# A minibinder on the molybdopterin synthase catalytic subunit

The target is the catalytic subunit of molybdopterin synthase from Alphaproteobacteria, and the starting design is an 80-residue minibinder.

Target sequence: MIELVERSIDPARLLTAFAERVAGAGAMVSFTGIVRGEAGKGVEALFLDHAPVLTAREIERAAAEARDRWRLVGSCIVHRVGRIGVGETVVFAATAAAHRREAFEACDFLVDFLKTDAPFWKKEIRRSGEAWIEPSKRDYGDRDRWR

Starting binder: MAIRVHLAREVEEEDGRRVLVIYLMVASDEGVAVEEVRLAEGASPEEKESAKRSLKEFLKANGVDEEVQEELMKIIEKLI

The structures here are predicted, and every judgment of binding is computed from their interfaces rather than measured.

The binder meets the target mainly with its first strand and second helix. On the strand, Arg4 rests against target Arg61, Leu7 against Trp121 and Arg9 against Trp132. The helix runs from target Val53 and Leu54, past Asp49 and Trp121, to Trp132. Just before it, binder Asp65 forms a salt bridge with target Arg57.

Each variant is built on the running best and compared with it. Substitutions always refer to the binder.

## The second helix and the strand beside it

E71K replaces a glutamate that lies against target Ala51, Pro52 and Val53 and hydrogen-bonds to the backbone of Val53 and Leu54. Following E71K, the target is predicted to be bound far worse than by the starting design. The model cannot place this variant reliably. Those backbone NH groups sit at the start of a target helix, a natural site for a carboxylate, and lysine probably fails because it brings the opposite charge and cannot accept their hydrogen bonds.

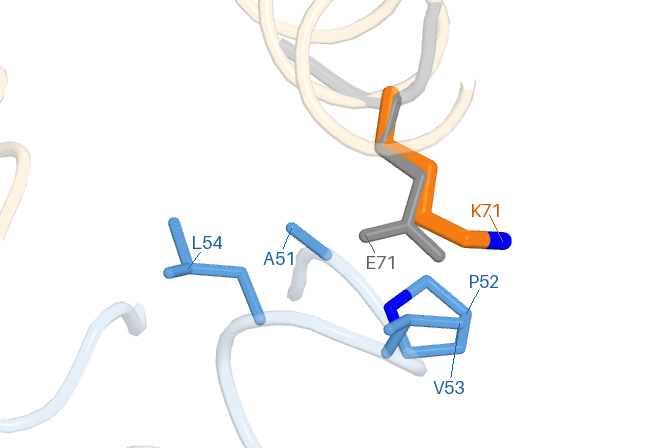
E71K overlaid on the earlier pose, with the old side chain gray, the new one orange and target Ala51 to Leu54 blue. Each close-up shows one of several predicted models, with close polar atoms joined by dashes; the text counts only contacts that most of the models share.

Next come L7V and E10D together. Leu7 touches target Trp121 and makes a backbone hydrogen bond with it, while Glu10 only grazes Glu134. The predicted verdict is worsened binding. Val7 keeps both interactions, Asp10 has no lasting contact, and binder Arg9 gains a backbone hydrogen bond to Glu134. The shorter valine may cover the indole less well, though this pair cannot isolate that.

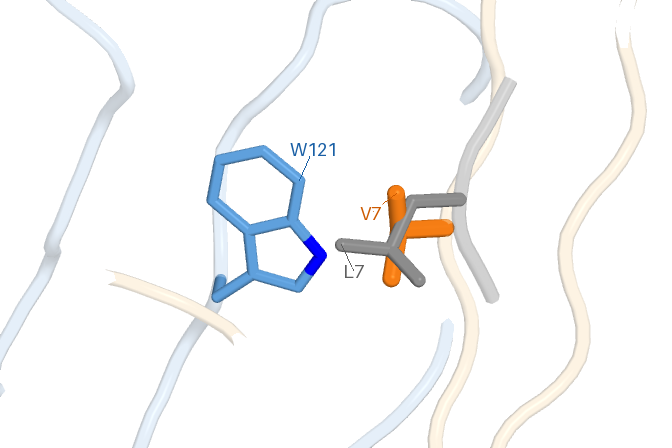
L7V beside target Trp121.

E67F, E71Y and I75W put aromatics along the helix, where Glu67 touches target Val53, Glu71 caps the target helix, and Ile75 lies on Asp49 and Trp121. The prediction is a much worse binder, with no dependable pose. The cap is lost, and the rings may also crowd the interface.

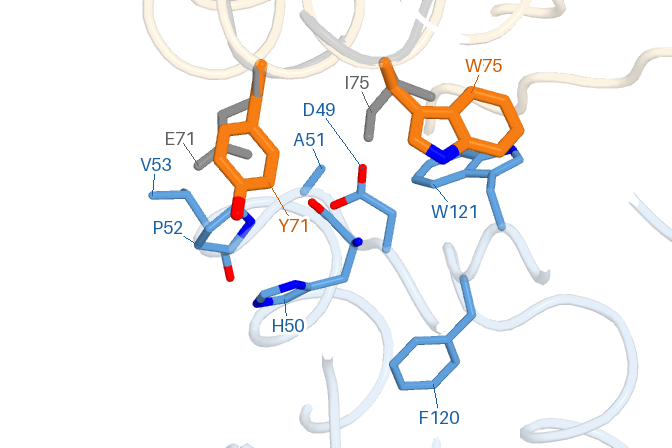
E71Y and I75W overlaid on the earlier pose, near target Asp49 to Val53 and Trp121.

## The N-terminal edge and the helical face

A2E changes a loop alanine that has no persistent target contact. After A2E, the binder is expected to hold the target about as tightly as the running best does. Glu2 reaches target Arg61 and forms a salt bridge, but an exposed ion pair may gain little over hydration. The substitution is not kept.

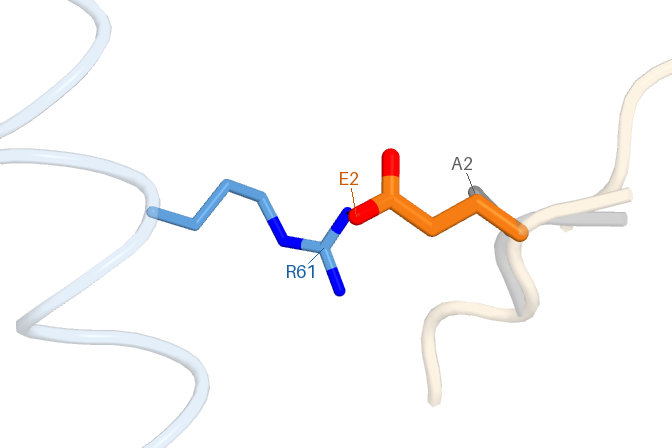
A2E beside target Arg61.

R4Y removes an arginine that rests against target Arg61 despite their like charges. The target is predicted to be bound worse than by the running best. Tyr4 still lies on Arg61, so removing the apparent repulsion is not enough. Arginine may suit this spot because the acidic target Glu58 is also nearby.

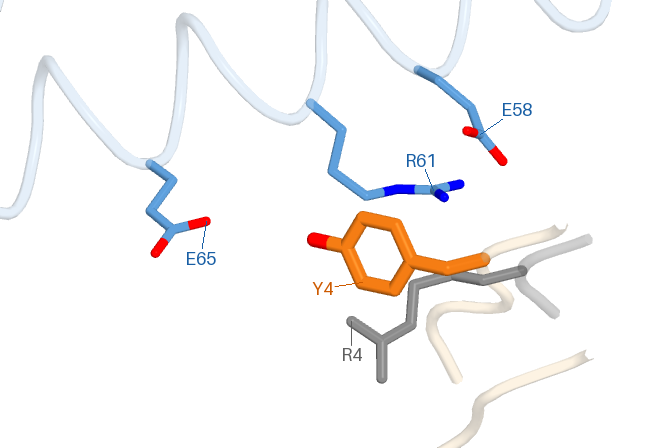
R4Y with target Glu58, Arg61 and Glu65.

E67D and E71R shorten the side chain on target Val53 and reverse the charge of the capping glutamate. The computed verdict is greatly worsened binding, and no convincing complex emerges. Like lysine, arginine is a donor facing backbone donors, which could account for the result whatever Asp67 does.

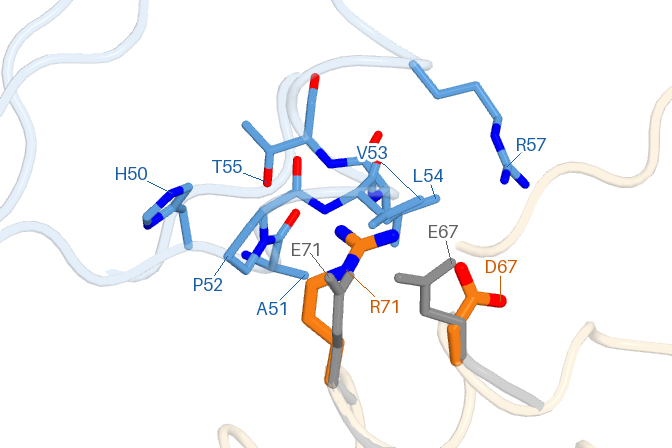
E71R and E67D overlaid on the earlier pose, near target His50 to Thr55 and Arg57.

E67W and E71I make the same two glutamates, both next to target Val53, hydrophobic. This gives a far worse predicted binder, again without a trustworthy pose. Although the patch is largely nonpolar, isoleucine would leave its backbone NH groups unsatisfied. The tryptophan's share is unknown.

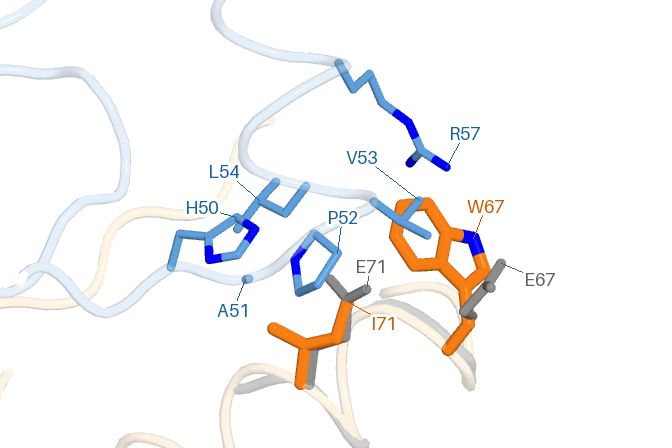
E71I and E67W overlaid on the earlier pose, near target His50 to Leu54 and Arg57.

## Along the first strand and the length of the helix

E13M alters a strand residue with no regular target contact. After E13M, the binder is modelled as holding on more tightly, and this variant becomes the running best. Met13 makes no regular contact either, so direct interactions do not explain the gain.

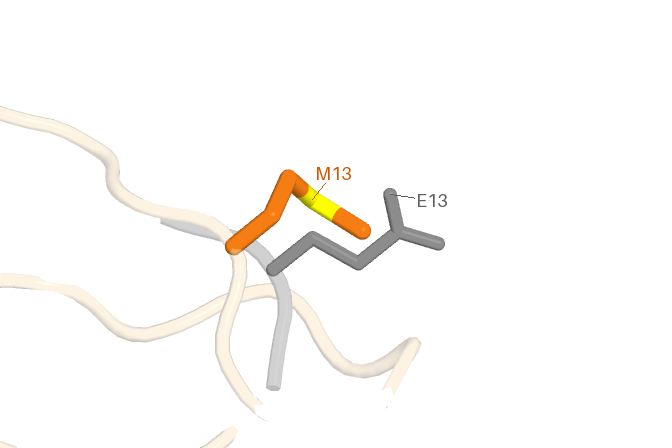
E13M, with no target residue close enough to be drawn.

L79V shortens the leucine that rests on target Trp132 near the binder's C-terminus. Following L79V, the target is predicted to be bound much worse. Val79 still touches Trp132, but binder Arg9 loses a salt bridge that it makes with target Glu134 in the running best. A short, β-branched residue probably fills this corner poorly and is less comfortable in a helix.

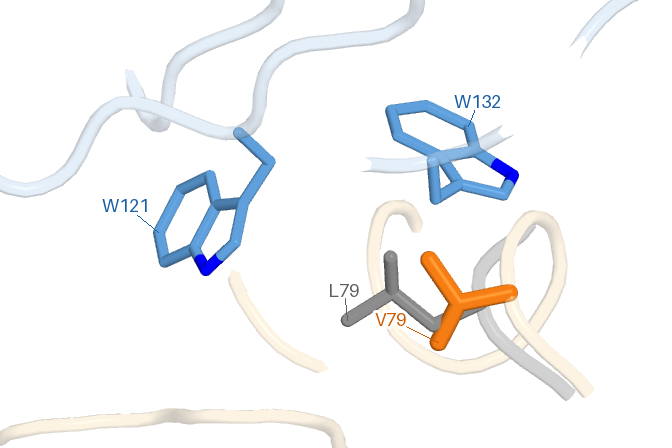
L79V with target Trp121 and Trp132.

E71A, L72M and I75R change the cap, the leucine on target Leu54 and Trp121, and the isoleucine on Asp49, His50 and Trp121. Predicted binding worsens sharply, and the binder's placement becomes uncertain. Alanine cannot accept the capping hydrogen bonds, and arginine puts a charge beside the indole; either could be responsible.

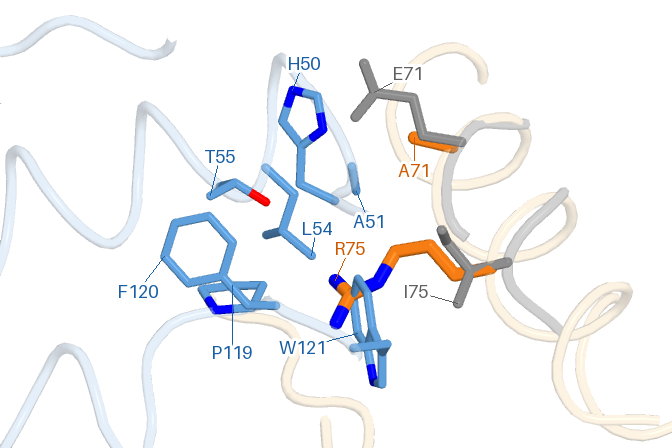
E71A and I75R overlaid on the earlier pose, with target residues including Ala51, Leu54 and Trp121.

E67A, L72V and L79K alter the contacts with target Val53, with Leu54 and Trp121, and with Trp132, respectively. The result is a much worse predicted binder with no reliable pose. Glu71 is still present, so the cap alone seems insufficient when the hydrophobic packing around it is reduced.

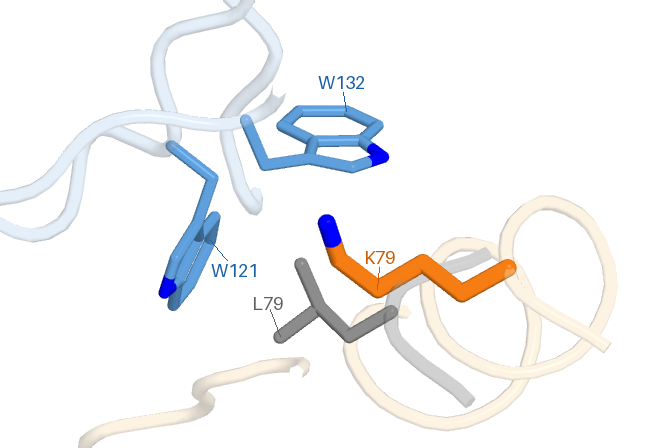
L79K with target Trp121 and Trp132.

R4Q, E71D and L79T replace the arginine beside target Arg61, which pairs with Glu58 in the running best, along with the cap and the leucine on Trp132. The binder is expected to hold on far more loosely, and its pose is unresolved. Aspartate keeps the charge but may not reach the backbone, although the other two changes confound that reading.

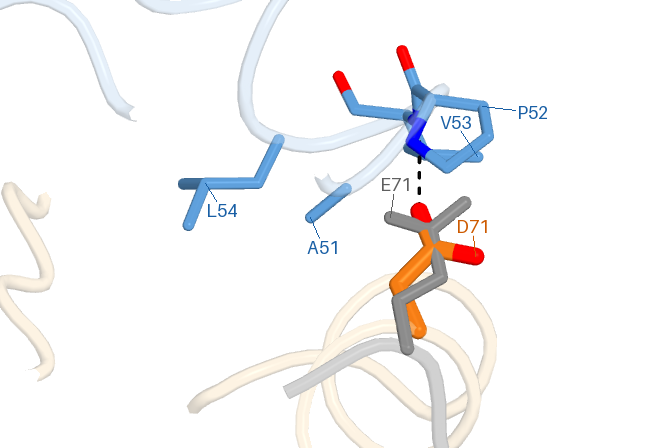
E71D with target Ala51 to Leu54.

## Around target Leu54 and Trp121

A2E returns with V68I, changing the contact-free alanine and a valine that touches target Leu54. The target is predicted to be bound better, and both substitutions join the running best. Ile68 spans Val53 and Leu54, and Glu2 pairs with Arg61. Binder Ile3 and Lys78 gain backbone hydrogen bonds to target Arg57 and Trp132, respectively, while the Asp65 salt bridge to Arg57 disappears. Since A2E alone made little difference earlier, fuller packing by isoleucine is a plausible cause, but V68I is never tested alone.

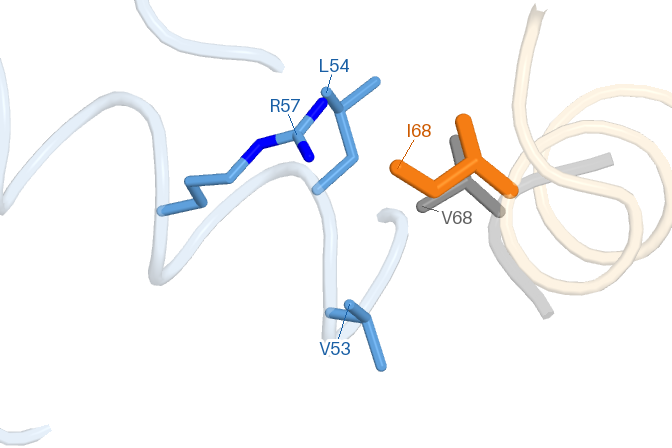
V68I with target Val53, Leu54 and Arg57.

I3A and L72Y change the residue with a backbone hydrogen bond to target Arg57 and the leucine on Leu54 and Trp121. The computed verdict is much worsened binding, with no credible placement. Alanine could still make a backbone bond, so I suspect tyrosine is too bulky here, though Ile3 may also support the binder's fold.

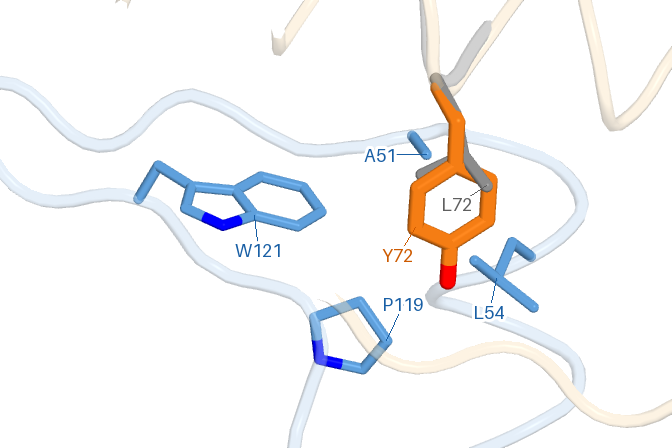
L72Y overlaid on the earlier pose, with target Ala51, Leu54, Pro119 and Trp121.

E71D, I75V and K78Q shorten the cap, trim the isoleucine on target Asp49 and Trp121, and neutralize the lysine paired with Asp49. The prediction is a far worse binder that cannot be positioned with confidence. Each change is mild in isolation, but together they probably cost reach, packing and charge pairing along one face.

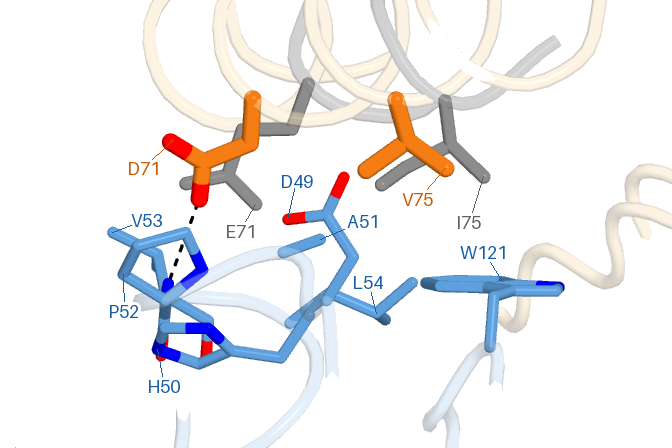
E71D and I75V with target Asp49 to Leu54 and Trp121.

L7V now appears alone, at the leucine that touches and hydrogen-bonds to target Trp121. After L7V, the binder is predicted to hold on much more loosely than the running best. Val7 retains both interactions, and binder Val5 newly touches target Leu54. As in the earlier pairing with E10D, leucine's longer reach probably fits the indole better.

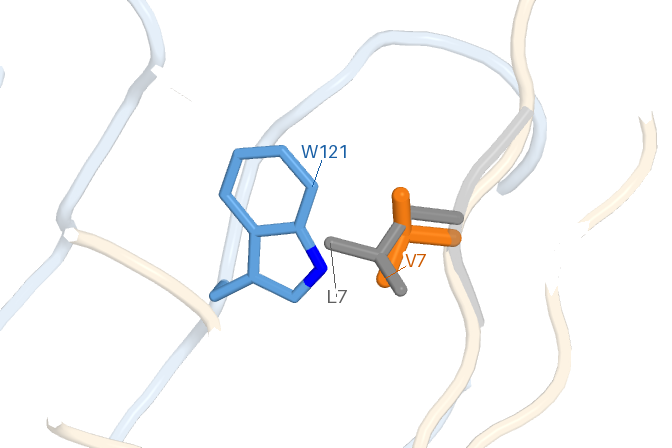
L7V against target Trp121.

D65S and I75L change a loop aspartate, by now without a stable contact, and the isoleucine on target Asp49 and Trp121. The target is expected to be bound far worse. Ser65 stays clear of the target, and Leu75 adds His50 and Ala51 to its neighbors, but binder Leu72 loses Trp121. The different branching may disturb packing around the indole, or serine may affect the loop.

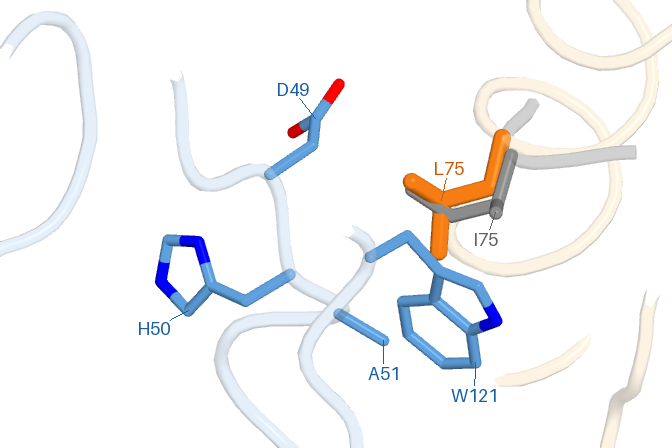
I75L with target Asp49, His50, Ala51 and Trp121.

## The helix contacts and the strand's polar side

E71F and L79M replace the cap and a leucine that now touches both target Trp121 and Trp132. Predicted binding is greatly worsened, and no pose is well supported. Phenylalanine offers the target backbone no acceptor, which fits the other results at position 71; methionine's effect cannot be separated.

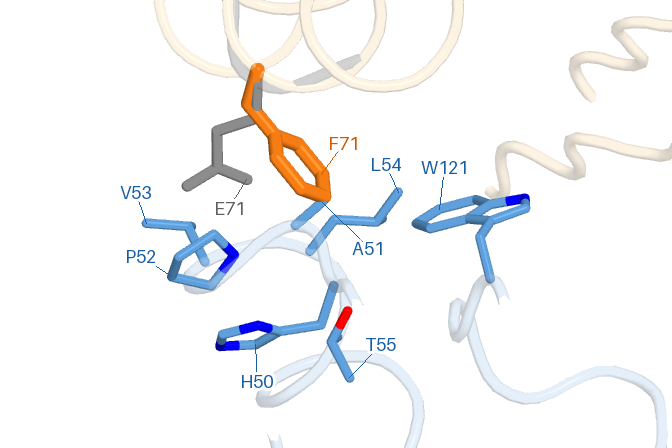
E71F overlaid on the earlier pose, with target His50 to Thr55 and Trp121.

H6K, E10T and E67V change a histidine that brushes target Asp117, a glutamate that brushes Glu134, and the glutamate on Val53. The prediction is a better binder, and all three are kept. Lys6 forms a salt bridge with Asp117 despite nearby target Arg143, Thr10 only skims Glu134, and Val67 rests on Val53. A new ion pair, one less acid near Glu134 and a nonpolar match for Val53 could each contribute.

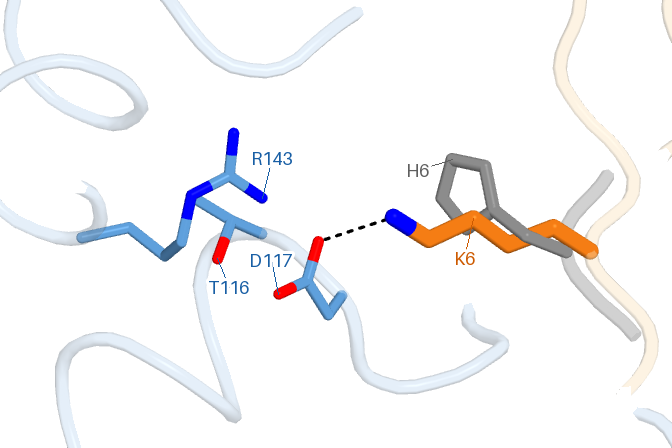
H6K with target Thr116, Asp117 and Arg143.

## The assembled interface

That variant is the best overall, carrying A2E, H6K, E10T, E13M, E67V and V68I. It is predicted to bind far better than the starting design, with a confidently modelled interface.

Final binder: MEIRVKLARTVEMEDGRRVLVIYLMVASDEGVAVEEVRLAEGASPEEKESAKRSLKEFLKANGVDEVIQEELMKIIEKLI

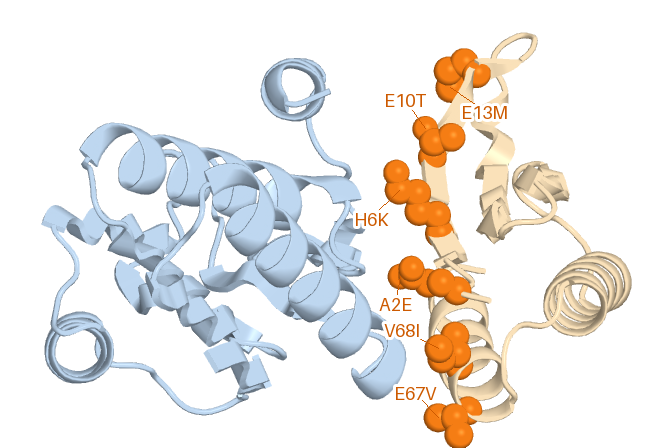
The final complex, with the target pale blue, the binder pale orange and side chains that differ from the start as orange spheres.

## What this target wants

The predictions favor a glutamate at binder position 71, capping the target backbone at Val53 and Leu54. Every variant lacking it fares far worse, though only lysine is tested alone.

They also favor closely fitted aliphatic side chains: Leu7 on target Trp121, Leu79 on Trp132, Leu72 across Leu54 and Trp121, and Ile75 between Asp49 and Trp121. The evidence is cleanest at positions 7 and 79, where valine is costly even though it keeps contact. Val67 and Ile68 cover the Val53 and Leu54 patch in the best design, each having arrived alongside other changes.

At the rim, the favored design pairs binder Arg4 with target Glu58, Lys6 with Asp117, Lys78 with Asp49 and Glu2 with Arg61, although that last pair adds little alone. The predictions argue against a positive or nonpolar residue at 71, shortened leucines on the tryptophans, tyrosine at 4 and, more tentatively, bulky aromatics along the helical face.